# Mutating a minibinder against bis(5'-adenosyl)-triphosphatase

The target, a eukaryotic bis(5'-adenosyl)-triphosphatase: MTGFAFGKWPIPLSEVFFVRPLTWALVNYKPVVPGHVLVTTRRVVAHLADLTDEEAQELMTTLRTVSHAVQKHYGATALTVSLQDGVHAGQTVPHIHFHILPRRAGDFGNNDDVYPAIDASEAEHPAGEKKSVRADNEERKPRTEEDMAAEAETLRTLFSPWRQDA

The 63-residue starting minibinder: MDFSGMSKEQVRALLAKVKMIMRMKEGMVAALQKNNGDPYVIAEIETQLLDLVTIKQQLERLL

Structure prediction before any mutation:
């Protein structure tokens, strides 16, 4: 298995949609909202403080580029961007990653209800270290490999060389 | 890419070629990584691999 690892979990290319020298992006196994994607570093390090200056700079640029594209593609009017840095902040994959969620009016009854949903999605990711699952709050279904591959296929078209924002 | 009008035999042949090219590029990335190659070159080849994955998926749907 080559290419991309999220924590110790190998990620197939069919689930990857954006790559830079130090950072990359993948579709999500249990998205909280349509377009909920992950942006991470190539080097497997857990914390924001572990990043080199170059990694931190590129990660922010990748975050901006990916979030803009998914917000536009999914017709969203806002973004929630979330980092859980460390186990006690809810990190279950020991590899720094940002959650990007395209948001719309009324997608949650209370806007703050998105944060428990992010925690559940994080806890249920196959790459994460095993934790208790919050089955009593699950209205979301895990996605098939085919669905993830189809979303990644679509998202790749947003970053074609002639349309990519520098 | 427009694959309309291709027979299944033509689609299978192109799919085999795409897979072969993907294997070659994966080997190039591995060799560059082992030899501390330029990360920008690696990322460019990986971007090409993502394009090839897209083509592979499109061809697979025609079979």
């Amino acid at each position: 298995m080559t290419g991309f690892a999220f924590g110790k979990w190998p990620i197939p290319l069919s689930e990857v949609f954006f790559v830079r020298p130090l950072t990359w992006a993948l579709v999500n196994y249990k998205p909280v909202v349509p377009g909920h994607v992950l942006v991470t570093t190539r080097r497997v390090v857990a914390h924001l403080a572990d990043l080199t200056d170059e990694e931190a700079q590129e990660l922010m640029t990748t975050l901006r580029t990916v979030s803009h594209a998914v917000q536009k593609h999914y017709g969203a009017t806002a973004l929630t961007v979330s980092l859980q840095d460390g186990v006690h902040a809810g990190q279950t994959v020991p590899h720094i990653h940002f959650h990007i969620l395209p948001r719309r009016a009324g997608d949650f009854g209370n806007n703050d209800d998105v944060y428990p949903a992010i925690d559940a999605s994080e806890a249920e990711h196959p790459a994460g270290e095993k934790k208790s699952v919050r089955a009593d709050n699950e209205e979301r279904k895990p996605r098939t490999e085919e669905d993830m591959a189809a979303e990644a296929e679509t998202l790749r078209t947003l970053f074609s060389p002639w349309r990519q924002d520098a | 890419m427009d694959f309309s009008g291709m027979s299944k035999e033509q689609v299978r042949a192109l799919l085999a070629k795409v897979k072969m090219i993907m294997r070659m590029k994966e080997g190039m990335v591995a060799a560059l990584q082992k030899n501390n190659g330029d990360p920008y070159v690696i990322a460019e080849i990986e971007t090409q691999l993502l394009d090839l994955v897209t083509i592979k998926q499109q061809l697979e749907r025609l079979l």

The site combines a largely hydrophobic stretch of the target, from L13 to P21, with nearby F4 and the charged residues R42, E153 and R156. The binder lays its second helix across this surface, with L50 in the middle and salt bridges from E46 and R61 on either side.

Every structure and binding effect here is a computational prediction, not a measurement. Each trial mutates the baseline, meaning the best design so far.

## Trial 1: A43K and R61S

Binder A43 sits against target R20 and P21, while R61 forms a salt bridge with target E153. The prediction flags this pair as probably far looser than the baseline.

The variant cannot be placed reliably on the target. A long, positive lysine beside target R20 may be unwelcome, and serine cannot keep the salt bridge, but the effects are not separable.

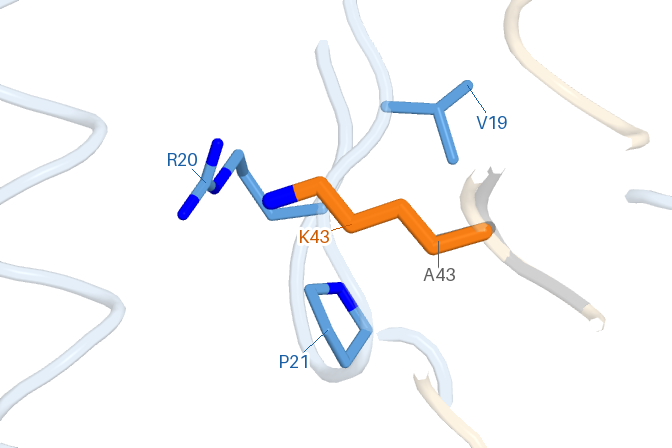
A43K laid onto the baseline pose near target V19, R20 and P21, with the old side chain gray, the new one orange and target residues blue. Only one of the repeated predictions is pictured each time, with dashes for its possible hydrogen bonds; only those that persist from model to model count as bonds in the text.

## Trial 2: Q33A and L50M

Q33, on the binder's first helix, grazes target R42, and L50 rests on target V16, F17 and V19. Judged against the baseline, the mutations diminish predicted binding.

A33 makes no lasting contact, while M50 extends its reach to target L13, F18 and R156. Binder Q57 loses its hydrogen bond to the target's A149 backbone. Flexible methionine may touch more surface yet fit less well than leucine.

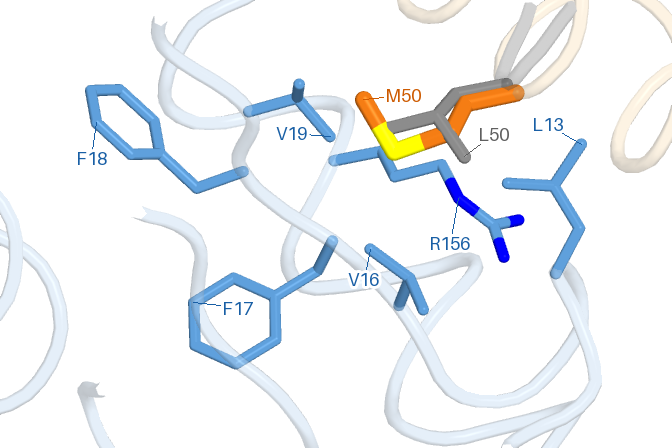
L50M among target L13, V16, F17, F18, V19 and R156.

## Trial 3: Q57M and R61W

Binder Q57 hydrogen-bonds to target R156 and the A149 backbone, and lies against E153, the salt-bridge partner of binder R61. In the model, replacing both appears detrimental to binding.

M57 touches target A149, and W61 finds no steady partner. A new hydrogen bond from binder Q58 to target E153 apparently cannot make up for the lost polar interactions.

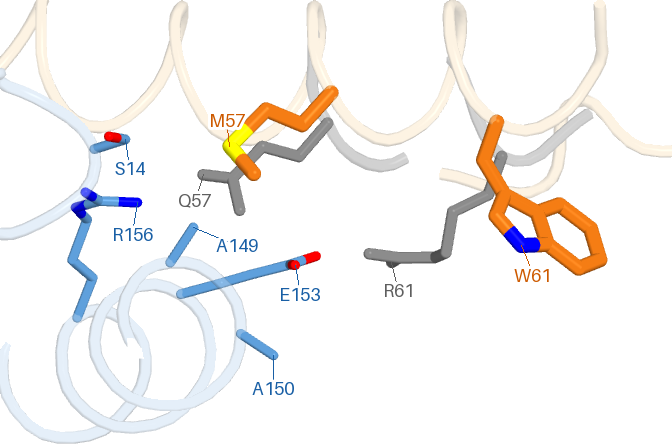
Q57M and R61W near target A149, E153 and R156.

## Trial 4: V53P

Binder V53 nestles against target L13, S14 and R156. The computed verdict on proline here is strongly destabilizing for binding.

P53 keeps only target L13, and the binder shifts, losing hydrogen bonds from T54 to target R156 and from Q57 to target A149. Proline lacks the backbone NH that a helix relies on, so it probably distorts the main binding helix.

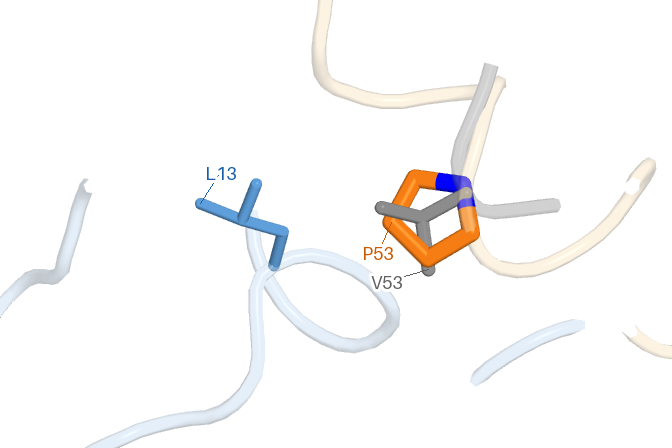
V53P beside target L13, with the old binder laid onto the new pose.

## Trial 5: E46H and L50M

Binder E46 lies against target F4 and V19 and forms a salt bridge with R42. L50 covers target V16, F17 and V19. This variant is flagged as probably looser than the baseline in the prediction.

H46 keeps target F4 but loses V19, and its link to R42 becomes a hydrogen bond. M50 adds target F18 and R156. Losing the charge pair is a plausible cost, though methionine may share the blame.

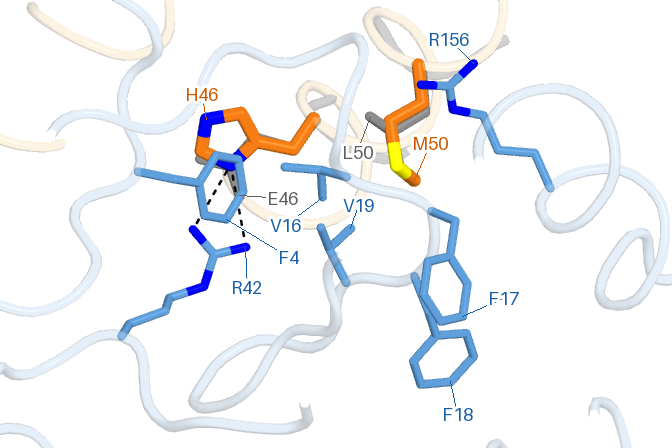
L50M and E46H with target F4, V16 to V19, R42 and R156.

## Trial 6: Y40F, A43E and E46G

Binder Y40 touches target P21, A43 touches target R20 and P21, and E46 meets target F4, V19 and R42. Compared with the baseline, these mutations confer weaker predicted binding.

F40 stays on target P21, and E43 gains a salt bridge with target R20. G46, however, only brushes target V19. Glycine removes the bridge to R42 and tends to loosen helices, which may outweigh the gain.

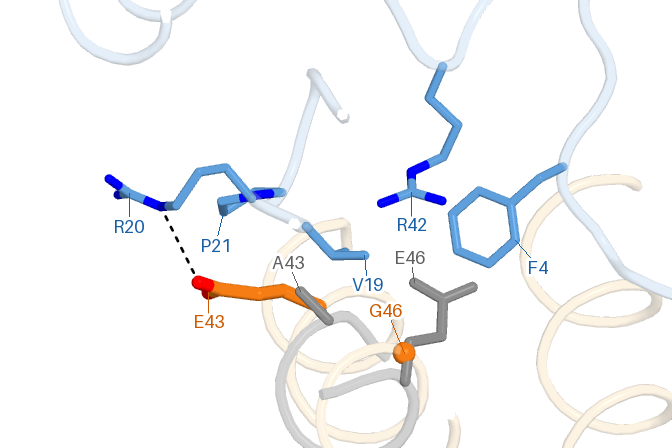
A43E and E46G near target F4, V19, R20, P21 and R42.

## Trial 7: Q33R and L50A

Binder Q33 lies at the fringe of target R42, while L50 sits centrally on target V16, F17 and V19. The pair appears severely detrimental to predicted binding.

No trustworthy bound arrangement emerges. Alanine probably leaves a hollow in the middle of the interface, and R33 could also repel target R42.

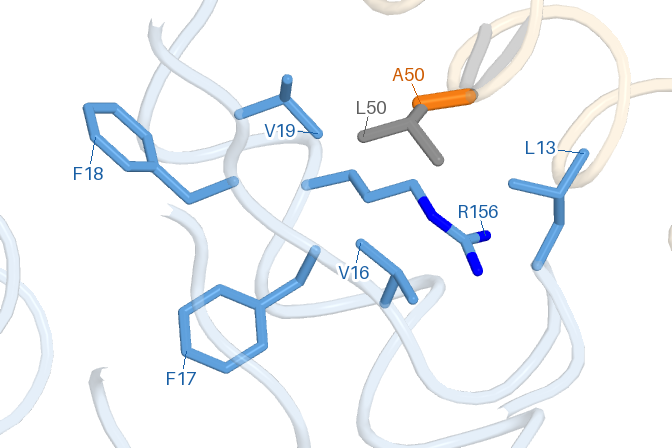
L50A laid onto the baseline pose, with target L13, V16 to V19 and R156.

## Trial 8: V53L

This mutation enlarges binder V53, which contacts target L13, S14 and R156. The modelled verdict is neutral for binding, so the baseline stays.

L53 meets the same partners. Elsewhere, binder L50 gains target L13 and R156, and binder M1 reaches target W162, but Q57 loses its bond to the target's A149 backbone. There seems to be room for leucine, with no clear net reward.

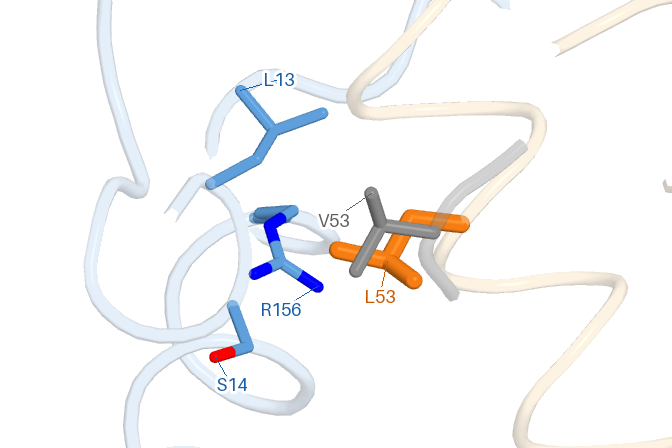
V53L against target L13, S14 and R156.

## Trial 9: E26D

E26, on the binder's first helix, only skims target L13. Shortening it to aspartate gives predicted binding that is probably indistinguishable from the baseline.

D26 contacts and hydrogen-bonds to target M1 and T2. Chain ends are often mobile, which may explain why these bonds bring no evident benefit. The mutation is not kept.

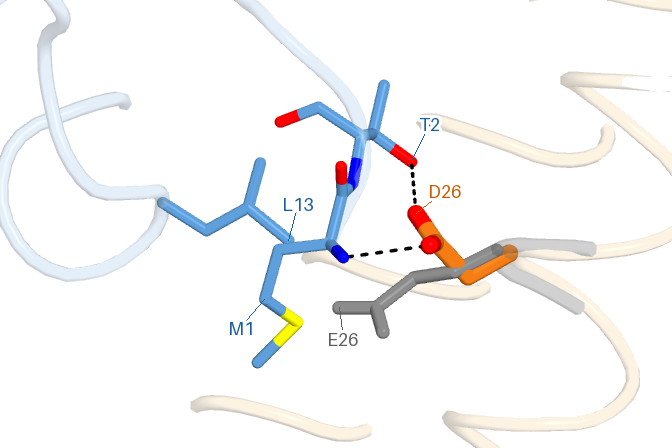
E26D with target M1, T2 and L13.

## Trial 10: E26T, E46G and L50Q

Binder E26 is marginal beside target L13, whereas E46 pairs with target R42 and L50 covers target V16, F17 and V19. Judged against the baseline, the combination greatly diminishes predicted binding.

The model finds no convincing placement. Removing a salt bridge while putting a polar amide on the hydrophobic patch probably undermines the center of the interface.

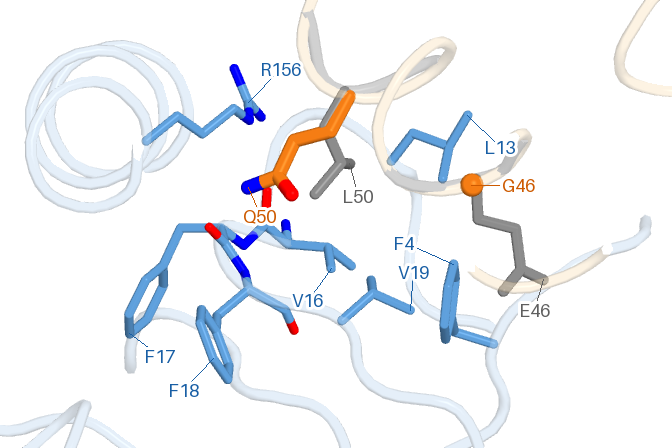
L50Q and E46G laid onto the baseline pose, near target F4, L13, V16 to V19 and R156.

## Trial 11: R23K

R23, on the binder's first helix, has no persistent contact with the target. Swapping it for lysine appears inconsequential for predicted binding.

K23 makes none either, as might be expected of a charge-preserving change away from the interface. The starting design remains the baseline.

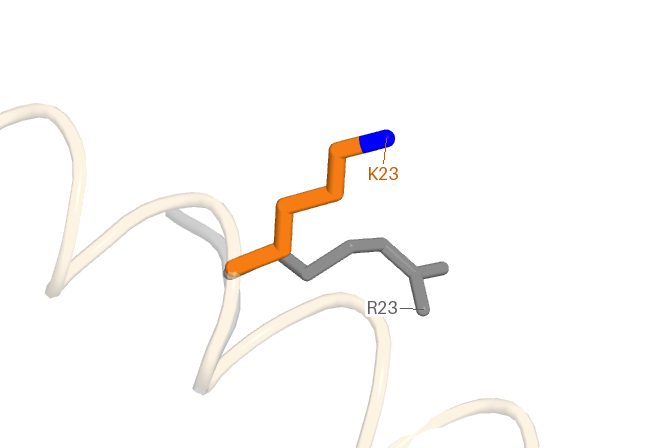
R23K, with no target residue close enough to draw.

## Trial 12: T54N

Binder T54 leans on target E153 and hydrogen-bonds to R156. The computed verdict on asparagine is stabilizing for binding, and T54N joins the baseline.

N54 keeps those interactions, lies against target R156 and adds a hydrogen bond to the E153 backbone. Binder Q57 switches a hydrogen bond from target R156 to E153. Asparagine's longer reach probably lets its amide find a backbone partner that threonine misses.

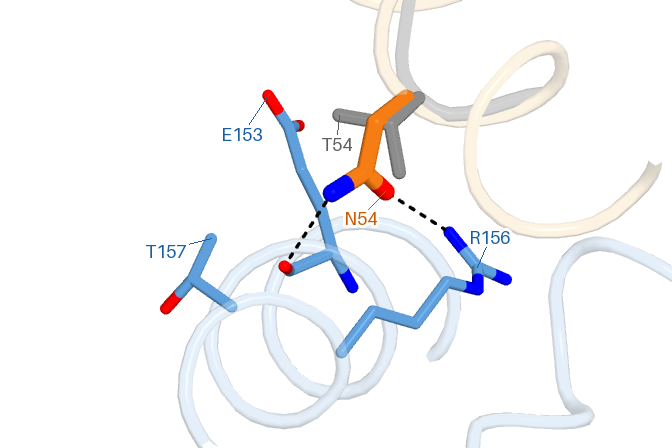
T54N with target E153, R156 and T157.

## Trial 13: L49K

Binder L49 makes glancing contact with target T2 and L13. The prediction flags the lysine variant as probably looser than the new baseline.

K49 only grazes target L13. Binder E46 loses contact with target F4, although Q57 regains its bond to target R156. A charge at the edge of the hydrophobic patch may disturb the neighboring fit.

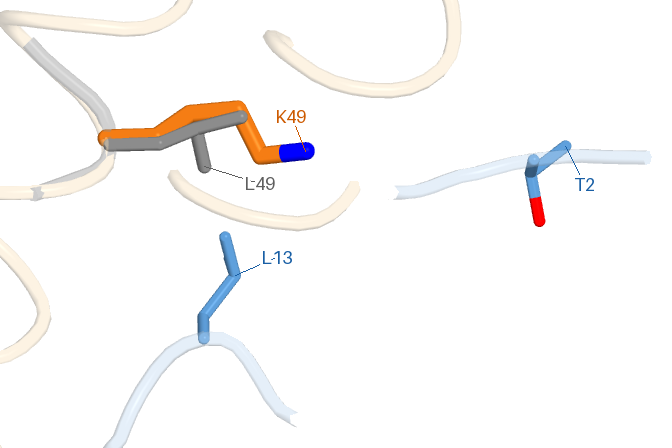
L49K near target T2 and L13.

## Trial 14: P39L and Y40K

At the start of the binder's second helix, P39 brushes target P21 and Y40 rests against it. Relative to the baseline, the pair confers improved predicted binding, and both mutations are carried forward.

L39 and K40 now both sit against target P21. Leucine may cover its nonpolar ring more fully, though neither mutation is tested alone.

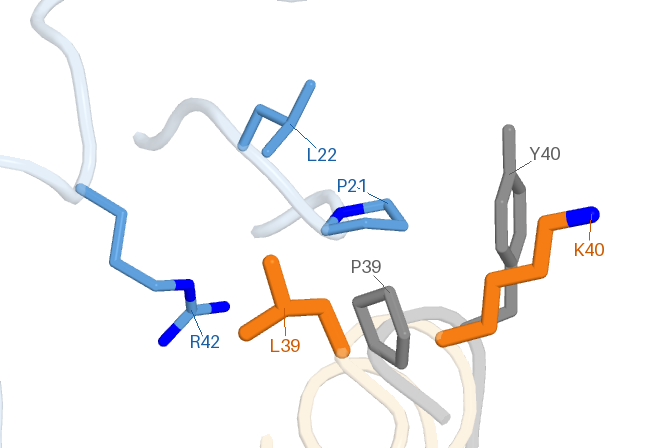
P39L and Y40K near target P21, L22 and R42.

## Trial 15: Q33M, I42M and V53A

Binder Q33 and I42 both skirt target R42, while V53 contacts target L13 and R156. Together, the mutations appear detrimental to modelled binding.

M33 reaches target M1, M42 remains marginal, and A53 scarcely reaches valine's old partners. Lost bulk at position 53 could contribute, but so could either methionine.

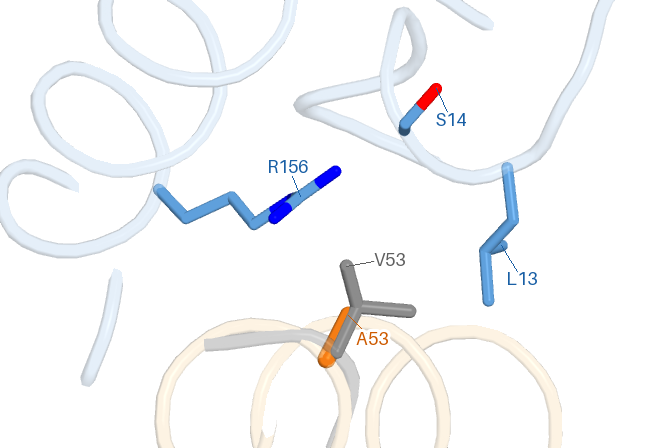
V53A with target L13, S14 and R156.

## Trial 16: E46Q, L49V and L50M

Binder E46 meets target F4, V19 and R42. In this baseline, L49 rests on target L13, and L50 on target V16, F17, F18 and R156. The predicted verdict is strongly destabilizing for binding.

Q46 loses target V19 and trades the R42 salt bridge for a hydrogen bond. V49 keeps target L13, and M50 adds target V19. As in trial 5, extra methionine contacts do not seem to compensate for the missing negative charge.

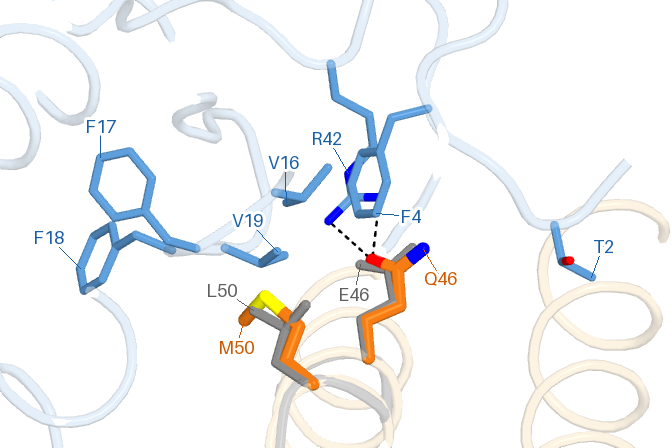
L50M and E46Q with target T2, F4, V16 to V19 and R42.

## Trial 17: V53A and Q57M

Binder V53 touches target L13 and R156, and Q57 hydrogen-bonds to target E153 and the A149 backbone. The model marks this pair as probably indistinguishable from the baseline, and it is not kept.

A53 makes only faint contact, while M57 lies against target A149 and E153 without hydrogen bonds. Either both changes are mild, or methionine offsets a loss at position 53.

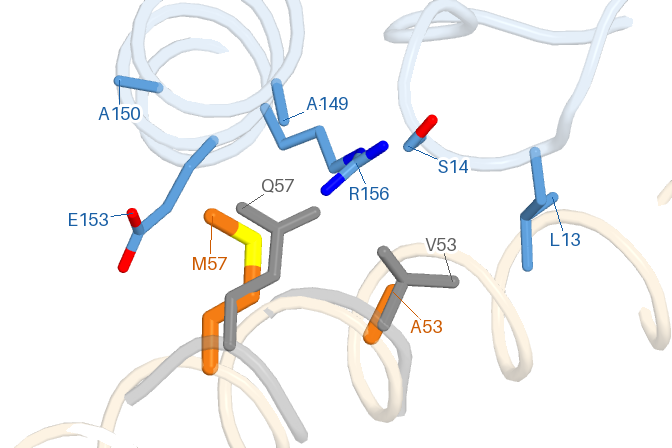
Q57M and V53A near target L13, A149, E153 and R156.

## Trial 18: D51F, V53L and Q57M

Binder D51 has no stable target partner, V53 meets target L13 and R156, and Q57 bonds to target A149 and E153. Judged against the baseline, the trio improves predicted binding and is carried forward.

F51 reaches target P161 and W162, L53 adds target S14, and M57 lies along target A149 and E153. Binder L50 loses target F18. Broader nonpolar coverage may explain the gain, but no single mutation can claim it, and V53L alone is neutral on the starting design.

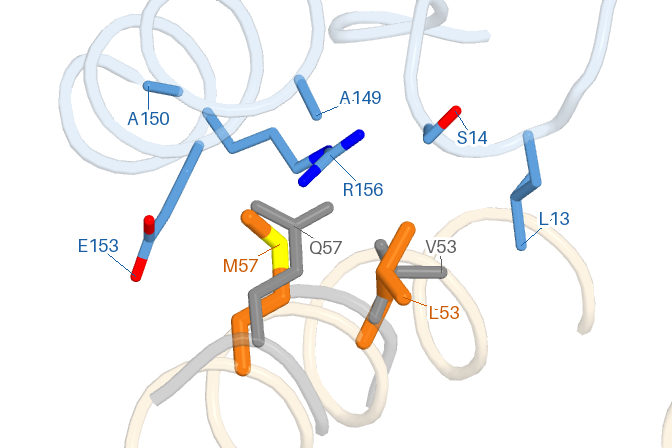
Q57M and V53L near target L13, S14, A149, E153 and R156.

## Trial 19: F51E

Binder F51 lies against target P161 and W162. Replacing it with glutamate appears inconsequential for predicted binding, so F51 stays.

E51 only skims those residues. The aromatic contact therefore seems dispensable, and the previous gain may owe more to L53 and M57 together, or to removing aspartate, a poor helix former.

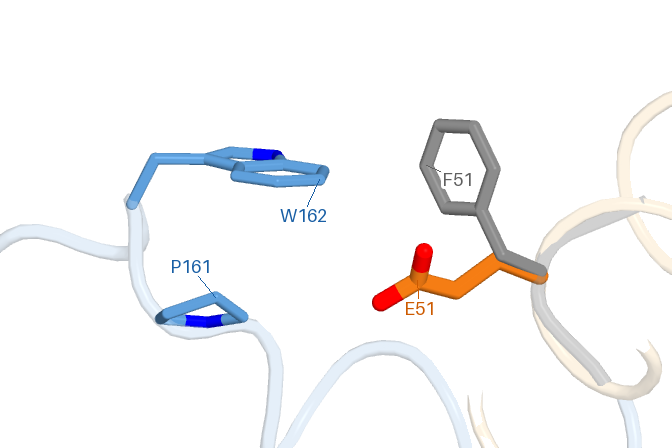
F51E beside target P161 and W162.

## The final design

The best design overall comes from trial 18: MDFSGMSKEQVRALLAKVKMIMRMKEGMVAALQKNNGDLKVIAEIETQLLFLLNIKMQLERLL

It carries P39L, Y40K, D51F, V53L, T54N and Q57M. Its interface is modelled with confidence, and its predicted binding is far better than that of the starting design.

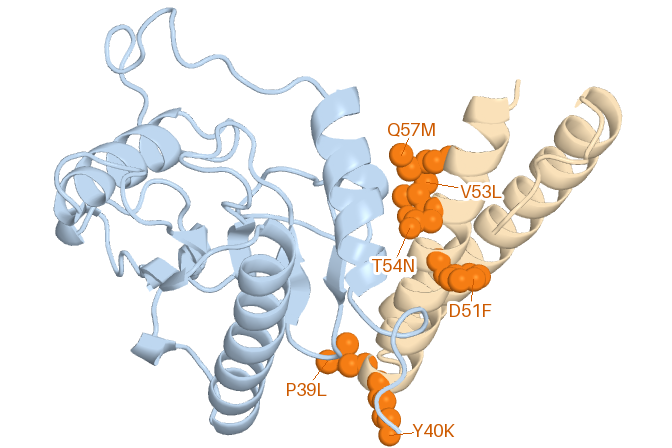
The whole final complex, with the target pale blue, the binder pale orange and side chains that differ from the start as orange spheres.

## What this target wants from a binder

The predictions favor an unbroken helix with a hydrophobic center and polar anchors on either side. Binder position 50 suits leucine, which covers target L13, V16, F17 and R156. Position 46 suits glutamate, paired with target R42. Every variant that replaces either fares worse, though always with other mutations present. The clearest single gain is asparagine at 54, which hydrogen-bonds to target R156 and the E153 backbone.

Around that core, the predictions favor binder L39 with K40 against target P21, and a small alanine remains at 43. Further along, nonpolar L53 and M57 cover target L13 and A149 respectively, while R61 keeps its salt bridge with target E153. Position 51 accepts either phenylalanine or glutamate.

The models argue against proline at binder position 53 and lysine at 49. Less directly, they discourage losing the charge at 46 or 61, placing lysine at 43, or making 50 small, polar or more flexible. Extra contacts alone, whether from methionine at 50 or with the target's chain end, are no assurance of better predicted binding.